A binder for this site has to cover greasy leucine, valine and alanine side chains while satisfying the charged groups and backbone atoms among them. The target is a response regulator from Desulfocurvibacter africanus with CheY-like receiver, AAA-type ATPase and DNA-binding domains; the sequence here may be just one domain. The binder is a nanobody, numbered sequentially rather than by an antibody scheme.

Target: MKPSIPWRILVTDRNPRVRRLLCRELEREGFRVLSASGWSEIARAMDNGVDCVVMDLNLPSQAGQDGAVLLEQLKRNSPDVPVVVHAFSSEEALEAGTLRLASAVVEKSGNTEDLKAAVRRVLAHGSGGRKA

Starting binder: EVQLVESGGGLVQTGGSLRLSCTASGSLSNIKLAGWYRQVPGTQYELVAGITSSGKTAYEDSVKGRFTISRDNAKNTLYLQMNSLKPEDTGMYYCAGGYGGKLLDSWGQGTQVTVSS

In silico complex, binder last:
Amino acid sequence: MKPSIPWRILVTDRNPRVRRLLCRELEREGFRVLSASGWSEIARAMDNGVDCVVMDLNLPSQAGQDGAVLLEQLKRNSPDVPVVVHAFSSEEALEAGTLRLASAVVEKSGNTEDLKAAVRRVLAHGSGGRKA
Amino acid sequence: EVQLVESGGGLVQTGGSLRLSCTASGSLSNIKLAGWYRQVPGTQYELVAGITSSGKTAYEDSVKGRFTISRDNAKNTLYLQMNSLKPEDTGMYYCAGGYGGKLLDSWGQGTQVTVSS
Repeated sequence: MKPSIPWRILVTDRNPRVRRLLCRELEREGFRVLSASGWSEIARAMDNGVDCVVMDLNLPSQAGQDGAVLLEQLKRNSPDVPVVVHAFSSEEALEAGTLRLASAVVEKSGNTEDLKAAVRRVLAHGSGGRKA
Repeated sequence: EVQLVESGGGLVQTGGSLRLSCTASGSLSNIKLAGWYRQVPGTQYELVAGITSSGKTAYEDSVKGRFTISRDNAKNTLYLQMNSLKPEDTGMYYCAGGYGGKLLDSWGQGTQVTVSS
């Protein structure tokens, strides 16, 4: 739909306190925020349309699948939706599957400013330009 | 914000070698995660290699053993050594990284690598 409707951001994190914080902080930026704690909720949200996903690499997956496999499935089904990977460390983020598919990678922190900036950037590039 | 500038691309024959360089606007020591991506126009970006500030590396399977990512903080430069080049390595190569908690969020303008038969 057109820009007069808020961007829809899907936030994932296995920790409900982190999910609540991220939702509040992103809502303050003017986004419409959806949250998910696992694959079934992610799939449901994606079916309803999402403009950006904040992906937790440690999210519980079905049948022992890791976050990289879930990210591959998400990008196969929704290739145009940018994904911001939210990782504990640069080493966690280095996993080849996550780097290949991520539009940005942000380290988890008590300060959400880097995450907010990354989300704004990936949405701006998707609307008017190539990934930098 | 980091600005990244790639160089070293060009035309090379199959089996040849190239070394790509990437310079950062600030100190490379402040970049916790950097990488090289490549793209043939109209296709998805493909990860080539990544490196952390501690020196841990990862490579896409198709380039393992042929490509080496490295960093030299004294020269403020990230490198990609590409050996035994094949026509399928042809593409635009991008250096990527970021400062602080933005581990990987900026890419340069790219440098073209063309591998001829």

All structures and outcomes here come from computer prediction, and none from an assay. Each step makes two swaps in the binder and compares the result with the reference, the best design so far.

## Step 1: positions 101 and 104

Q: Suppose CDR3 takes phenylalanine in place of Gly101 and isoleucine in place of Leu104. What happens to binding?

A: It is predicted to weaken greatly, so the reference stays. Gly101 made backbone hydrogen bonds to the target's Glu107 and Asp114, and Leu104 to its Val105. The pose shifts and these give way to packing, which apparently cannot replace them.

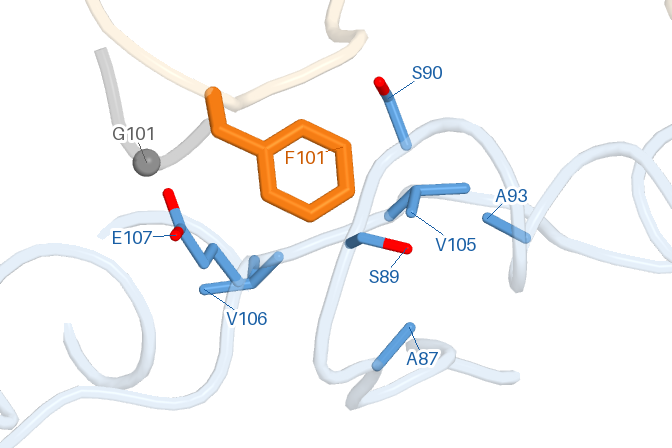
Phenylalanine in place of Gly101 near Ser90, Val105 and Glu107, with the old side chain gray, the new orange and target residues blue. Dashes in these pictures mark polar contacts in a single prediction; only those that persist from model to model count as bonds in the text.

## Step 2: positions 32 and 57

Q: Would valine in place of Lys32 (CDR1) and isoleucine in place of Thr57 (CDR2) help or hurt?

A: Hurt, badly, by prediction, and no reliable complex emerges. Thr57 only grazed the target, but Lys32 formed a salt bridge with its Glu107. Valine cannot, making it the likelier culprit.

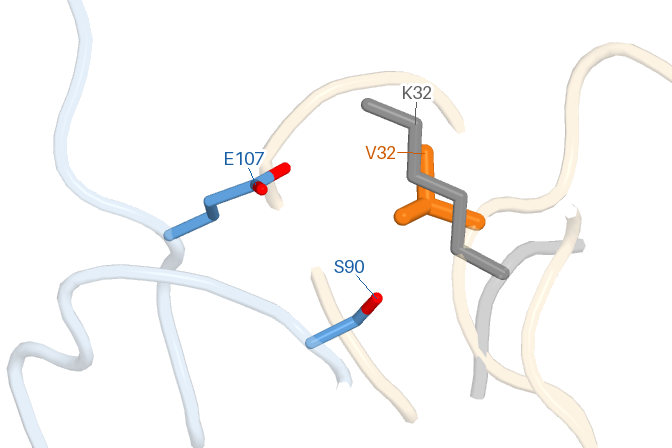
Valine in place of Lys32, with the target's Ser90 and Glu107.

## Step 3: positions 32 and 52

Q: Could you say whether arginine in place of Lys32 and phenylalanine in place of Thr52 improve or spoil binding?

A: They are expected to spoil it severely, leaving the pose uncertain. Arginine preserves the charge, but the small CDR2 threonine sat against the target's Ser90, Glu91 and Leu94, where a ring may not fit.

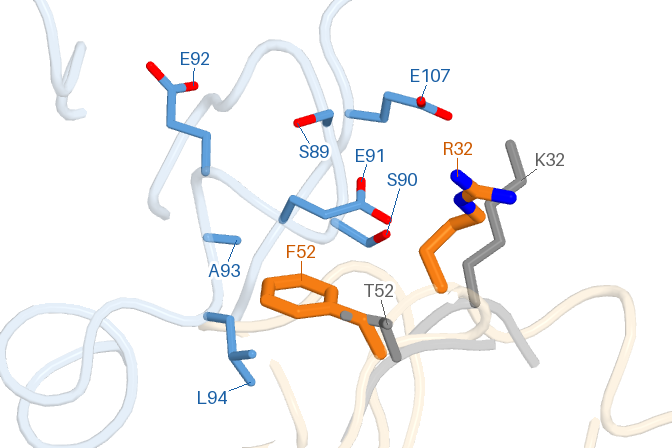
Phenylalanine in place of Thr52 and arginine in place of Lys32, laid onto the earlier pose near the target's Glu91 and Glu107.

## Step 4: positions 102 and 105

Q: With histidine in place of Lys102 and glutamine in place of Asp105, does the binder hold on differently?

A: Yes, it is predicted to hold better, and this becomes the reference. Lys102 lay against the target's Asp114 but near its like-charged Arg121; histidine instead packs on its Ala104 and Ala118. Relieved repulsion and new packing plausibly outweigh losing Asp105's salt bridge to Arg121 and Leu104's grip on the target's Val105.

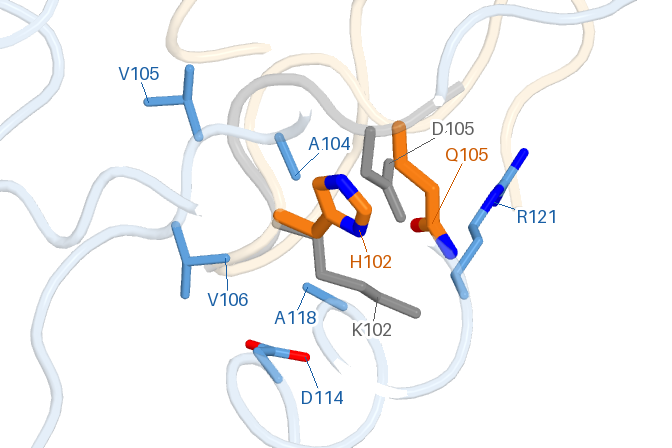
Histidine in place of Lys102 and glutamine in place of Asp105, by the target's Ala104, Ala118 and Arg121.

## Step 5: positions 100 and 104

Q: Suppose we introduce arginine in place of Gly100 and valine in place of Leu104. What follows?

A: Computed binding falls sharply, with no dependable pose. Both CDR3 residues only brushed the target, so their contacts do not explain this. The swaps may distort the loop.

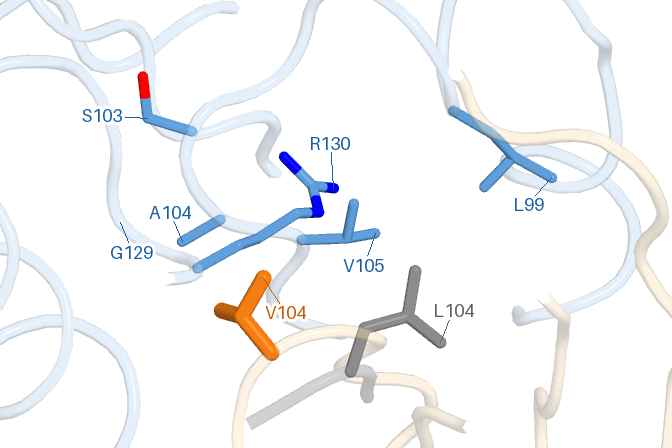
Valine in place of Leu104, laid onto the earlier pose by the target's Leu99 and Val105.

## Step 6: positions 33 and 54

Q: Would isoleucine in place of Leu33 (CDR1) and aspartate in place of Ser54 (CDR2) help or hurt?

A: The model says they hurt greatly, and it cannot place the binder confidently. Ser54 hydrogen-bonded to the target's Glu91, which would probably repel aspartate. Leu33 lightly touched the target around Leu94 and Leu99, and its share is unclear.

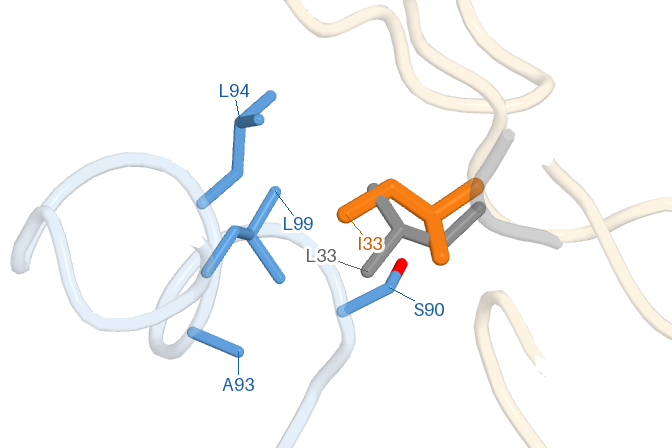
Isoleucine in place of Leu33, facing the target's Leu94 and Leu99.

## Step 7: positions 28 and 105

Q: Do isoleucine in place of Leu28 and alanine in place of Gln105 tend to improve or spoil binding?

A: They improve predicted binding, and both carry forward. CDR1 position 28 makes no lasting target contact either way. Gln105 scarcely reached the target's Arg121, whereas alanine hydrogen-bonds to it through the backbone, perhaps because a small side chain permits a closer approach.

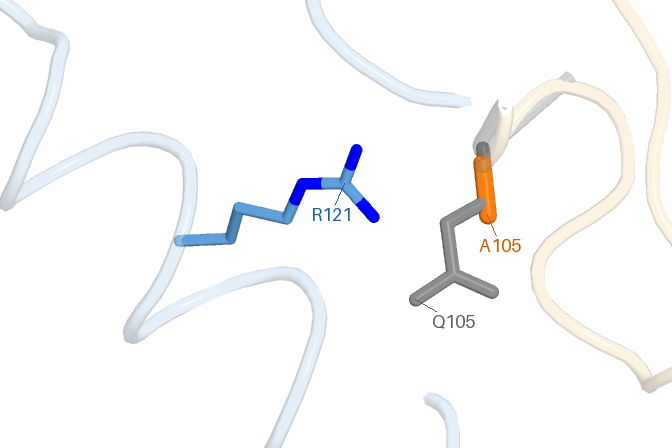
Alanine in place of Gln105, beside the target's Arg121.

## Step 8: positions 33 and 103

Q: If we use tyrosine in place of Leu33 and valine in place of Leu103, does the hold change?

A: Yes, the modelled hold is far poorer, with no convincing pose. Leu103 packed on the target's Ser90, Val105 and Glu107 and paired backbones with Val105. Valine may be too short for that, or tyrosine too bulky at 33.

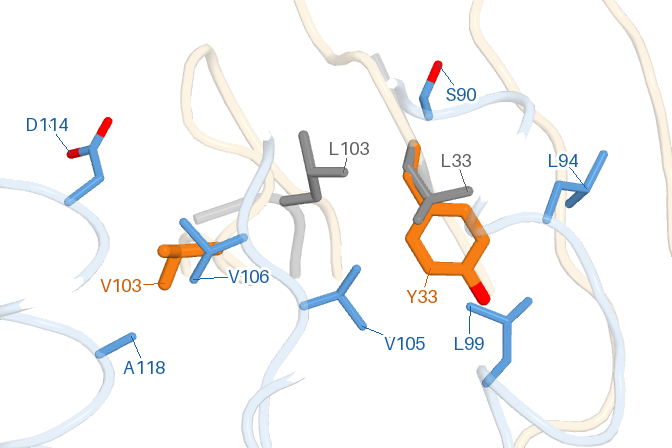
Valine in place of Leu103 and tyrosine in place of Leu33, laid onto the earlier pose near the target's Ser90, Leu99 and Val105.

## Step 9: positions 56 and 101

Q: Suppose the binder has arginine in place of Lys56 and asparagine in place of Gly101. What happens?

A: Little change is predicted, and neither swap is kept. Arginine preserves CDR2's salt bridge to the target's Glu91. Asparagine retains glycine's backbone bonds and adds a hydrogen bond to the target's Ser109, while binder Lys32 loses one to Ser90. Position 101 can evidently accept a side chain.

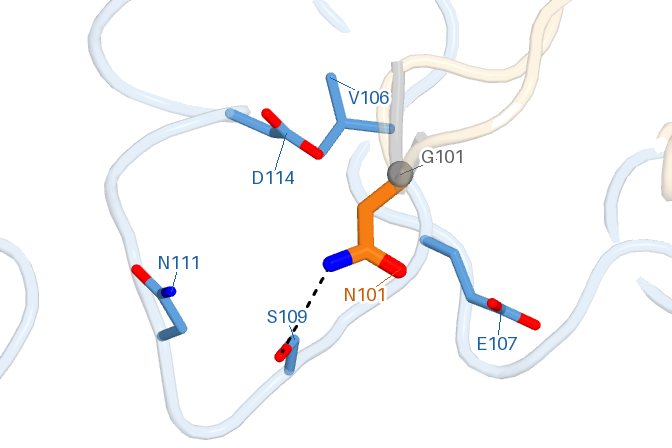
Asparagine in place of Gly101, among the target's Glu107, Ser109 and Asp114.

## Step 10: positions 102 and 105

Q: Would tyrosine in place of His102 and aspartate in place of Ala105 help or hurt?

A: Hurt, heavily, in the prediction. Aspartate restores the salt bridge to the target's Arg121, but the pose shifts. Tyrosine loses histidine's packing on the target's Ala104 and Val106, and framework Glu60 loses its salt bridge to the target's Arg100. The longer ring may pry the partners out of alignment.

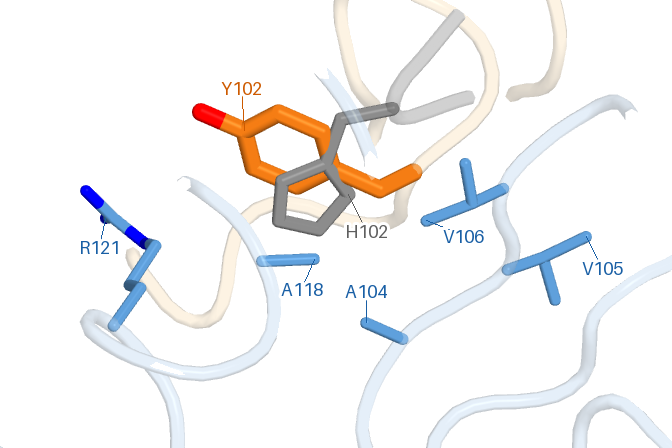
Tyrosine in place of His102, near the target's Ala104, Ala118 and Arg121.

## Step 11: positions 32 and 33

Q: Could you tell whether histidine in place of Lys32 and isoleucine in place of Leu33 improve or spoil binding?

A: They spoil expected binding badly, and no clear pose remains. Short and mostly neutral, histidine is unlikely to reproduce lysine's salt bridge to the target's Glu107. Isoleucine also featured in step 6, so it remains suspect too.

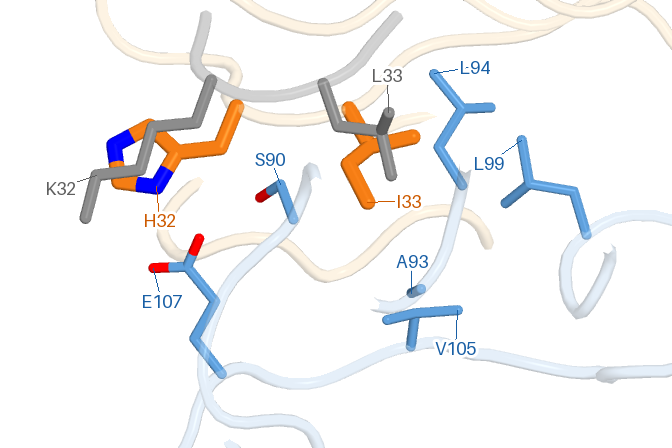
Isoleucine in place of Leu33 and histidine in place of Lys32, with the target's Leu94 and Glu107.

## Step 12: positions 33 and 105

Q: With histidine in place of Leu33 and serine in place of Ala105, does the binder hold differently?

A: Yes, it is predicted to hold far worse, without a settled pose. Serine could in principle keep alanine's backbone bond to the target's Arg121, so suspicion falls on the polar ring facing the target's Leu94 and Leu99.

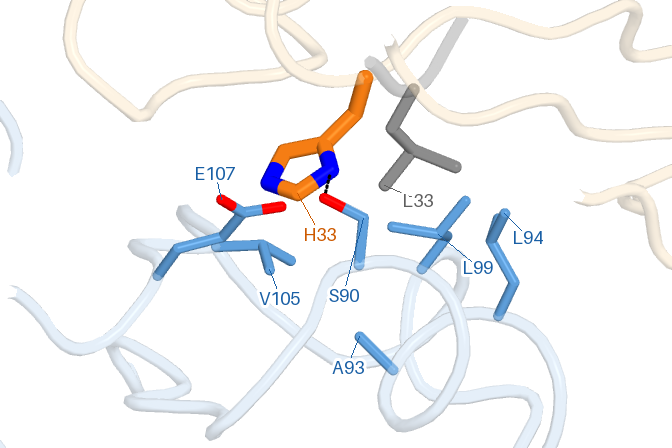
Histidine in place of Leu33, near the target's Ala93, Leu94 and Leu99.

## Step 13: positions 51 and 54

Q: Suppose CDR2 carries valine in place of Ile51 and threonine in place of Ser54. What happens to binding?

A: Computed binding hardly changes, so the reference stands. Valine grazes the target's Leu94 as isoleucine did, and threonine, another small hydroxyl residue, keeps the hydrogen bond to its Glu91.

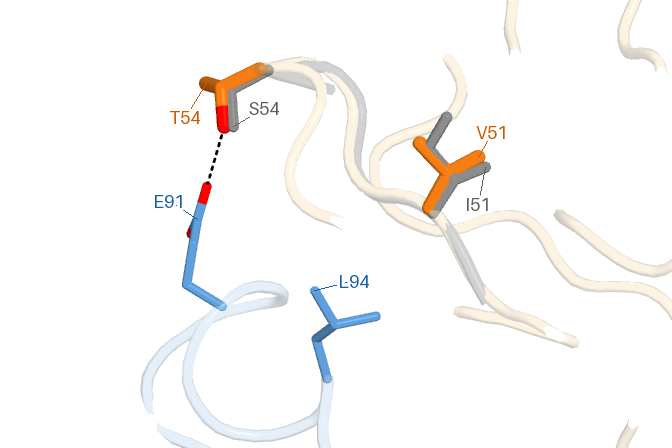
Threonine in place of Ser54 and valine in place of Ile51, with the target's Glu91 and Leu94.

## Step 14: positions 56 and 102

Q: Would asparagine in place of Lys56 and phenylalanine in place of His102 help or hurt?

A: Help, by prediction, and the pair joins the reference. Asparagine trades the salt bridge with the target's Glu91 for a hydrogen bond. Phenylalanine keeps histidine's packing on the target's Ala104, Ala118 and Arg121, gives up Val106 and adds Asp114 and Ala117. A nonpolar ring plausibly suits this alanine-rich patch, though neither swap is tried alone.

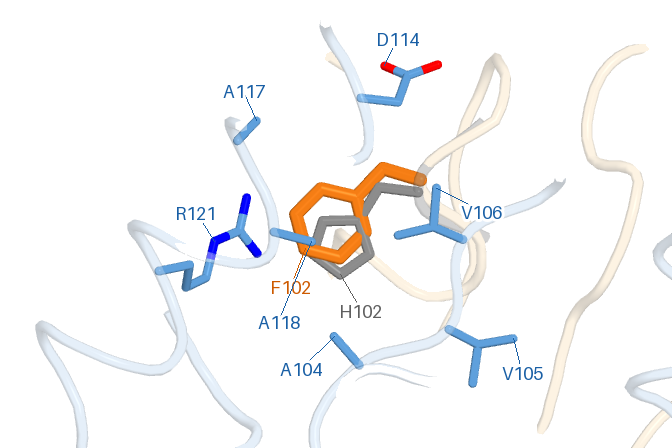
Phenylalanine in place of His102, among the target's Ala104, Ala117, Ala118 and Arg121.

## Step 15: positions 51 and 101

Q: Do valine in place of Ile51 and isoleucine in place of Gly101 improve or spoil binding?

A: They are predicted to spoil it greatly. Valine was tolerated in step 13, which points to position 101. In a shifted pose, isoleucine loses the backbone bonds to the target's Glu107 and Asp114 and packs on its Asp114, Ala117 and Ala118, apparently crowding binder Phe102.

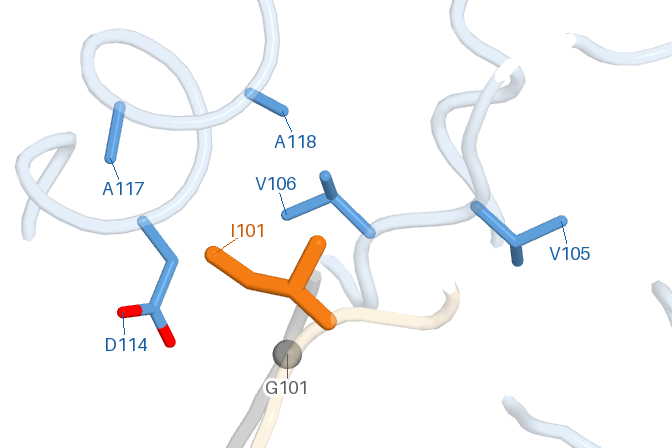
Isoleucine in place of Gly101 by the target's Asp114, Ala117 and Ala118, with the old binder laid onto the new pose.

## Step 16: positions 33 and 102

Q: If we use phenylalanine in place of Leu33 and tryptophan in place of Phe102, does the hold change?

A: Yes, the modelled hold drops steeply and the pose becomes unreliable. Both swaps add bulk, one facing the target's Leu94 and Leu99, the other its alanine patch. Either may overfill its space.

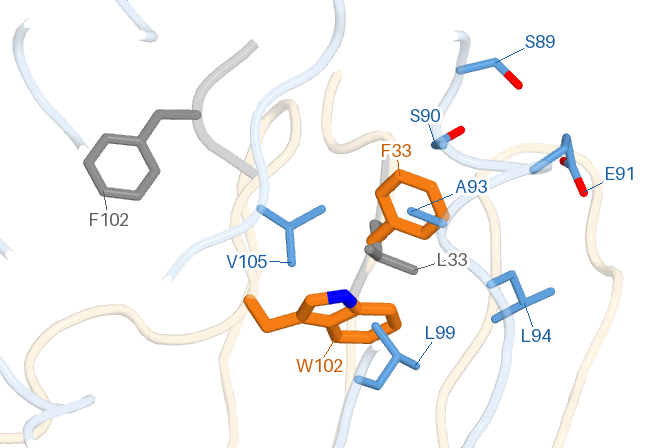
Tryptophan in place of Phe102 and phenylalanine in place of Leu33, laid onto the earlier pose with the target's Leu94, Leu99 and Val105.

## Step 17: positions 101 and 105

Q: Suppose we introduce lysine in place of Gly101 and tyrosine in place of Ala105. What follows?

A: Predicted binding weakens greatly as the pose shifts. Lysine touches the target's Asp114 without forming a salt bridge, and the backbone bonds from both positions disappear. The large side chains probably keep CDR3 from lying close.

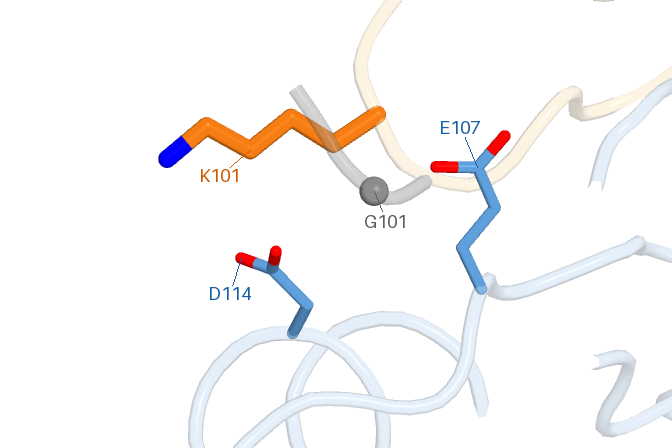
Lysine in place of Gly101, near the target's Glu107 and Asp114.

## Step 18: positions 33 and 102

Q: Would glutamate in place of Leu33 and tyrosine in place of Phe102 help or hurt?

A: Hurt, severely, according to the model, which finds no trustworthy pose. Glutamate would put charge beside the target's leucines, and tyrosine a hydroxyl by its alanines. Either could be costly to shield from water.

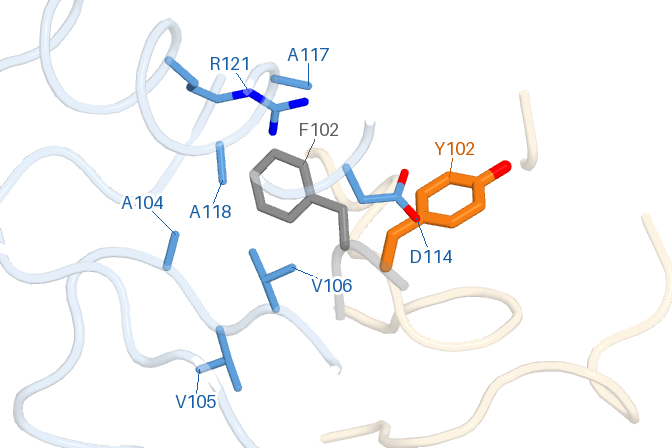
Tyrosine in place of Phe102, laid onto the earlier pose by the target's Ala104, Ala118 and Arg121.

## What the target wants

The best design comes from step 14 and differs from the start at Ile28, Asn56, Phe102 and Ala105. Its interface is confidently modelled, and its predicted binding is far better.

Final binder: EVQLVESGGGLVQTGGSLRLSCTASGSISNIKLAGWYRQVPGTQYELVAGITSSGNTAYEDSVKGRFTISRDNAKNTLYLQMNSLKPEDTGMYYCAGGYGGFLLASWGQGTQVTVSS

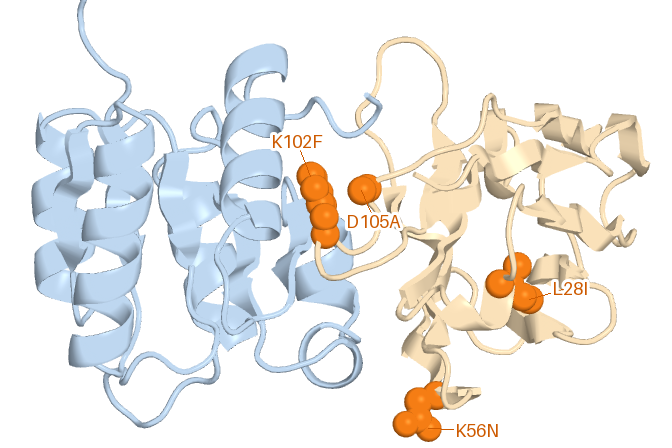
The final complex, target pale blue and binder pale orange, with side chains that differ from the start as orange spheres.

The predictions favor a CDR3 that keeps its backbone bonds: glycine or asparagine at 101 against the target's Glu107 and Asp114, leucine at 103 against Val105, and alanine at 105 against Arg121. At 102 they favor phenylalanine over the target's alanine patch.

Elsewhere they favor binder Lys32 for the target's Glu107, leucine at 33, and small neutral polar residues at 52, 54 and 56 around its Glu91. Framework Tyr37, Leu47, Glu60 and Trp107 extend the interface to the target's Leu99, Arg100 and Lys131.

Because swaps come in pairs, individual blame is inferred. Still, the predictions argue against replacing Lys32 or Leu33, placing an acid beside the target's Glu91, putting large side chains at 101, or going beyond phenylalanine's size at 102.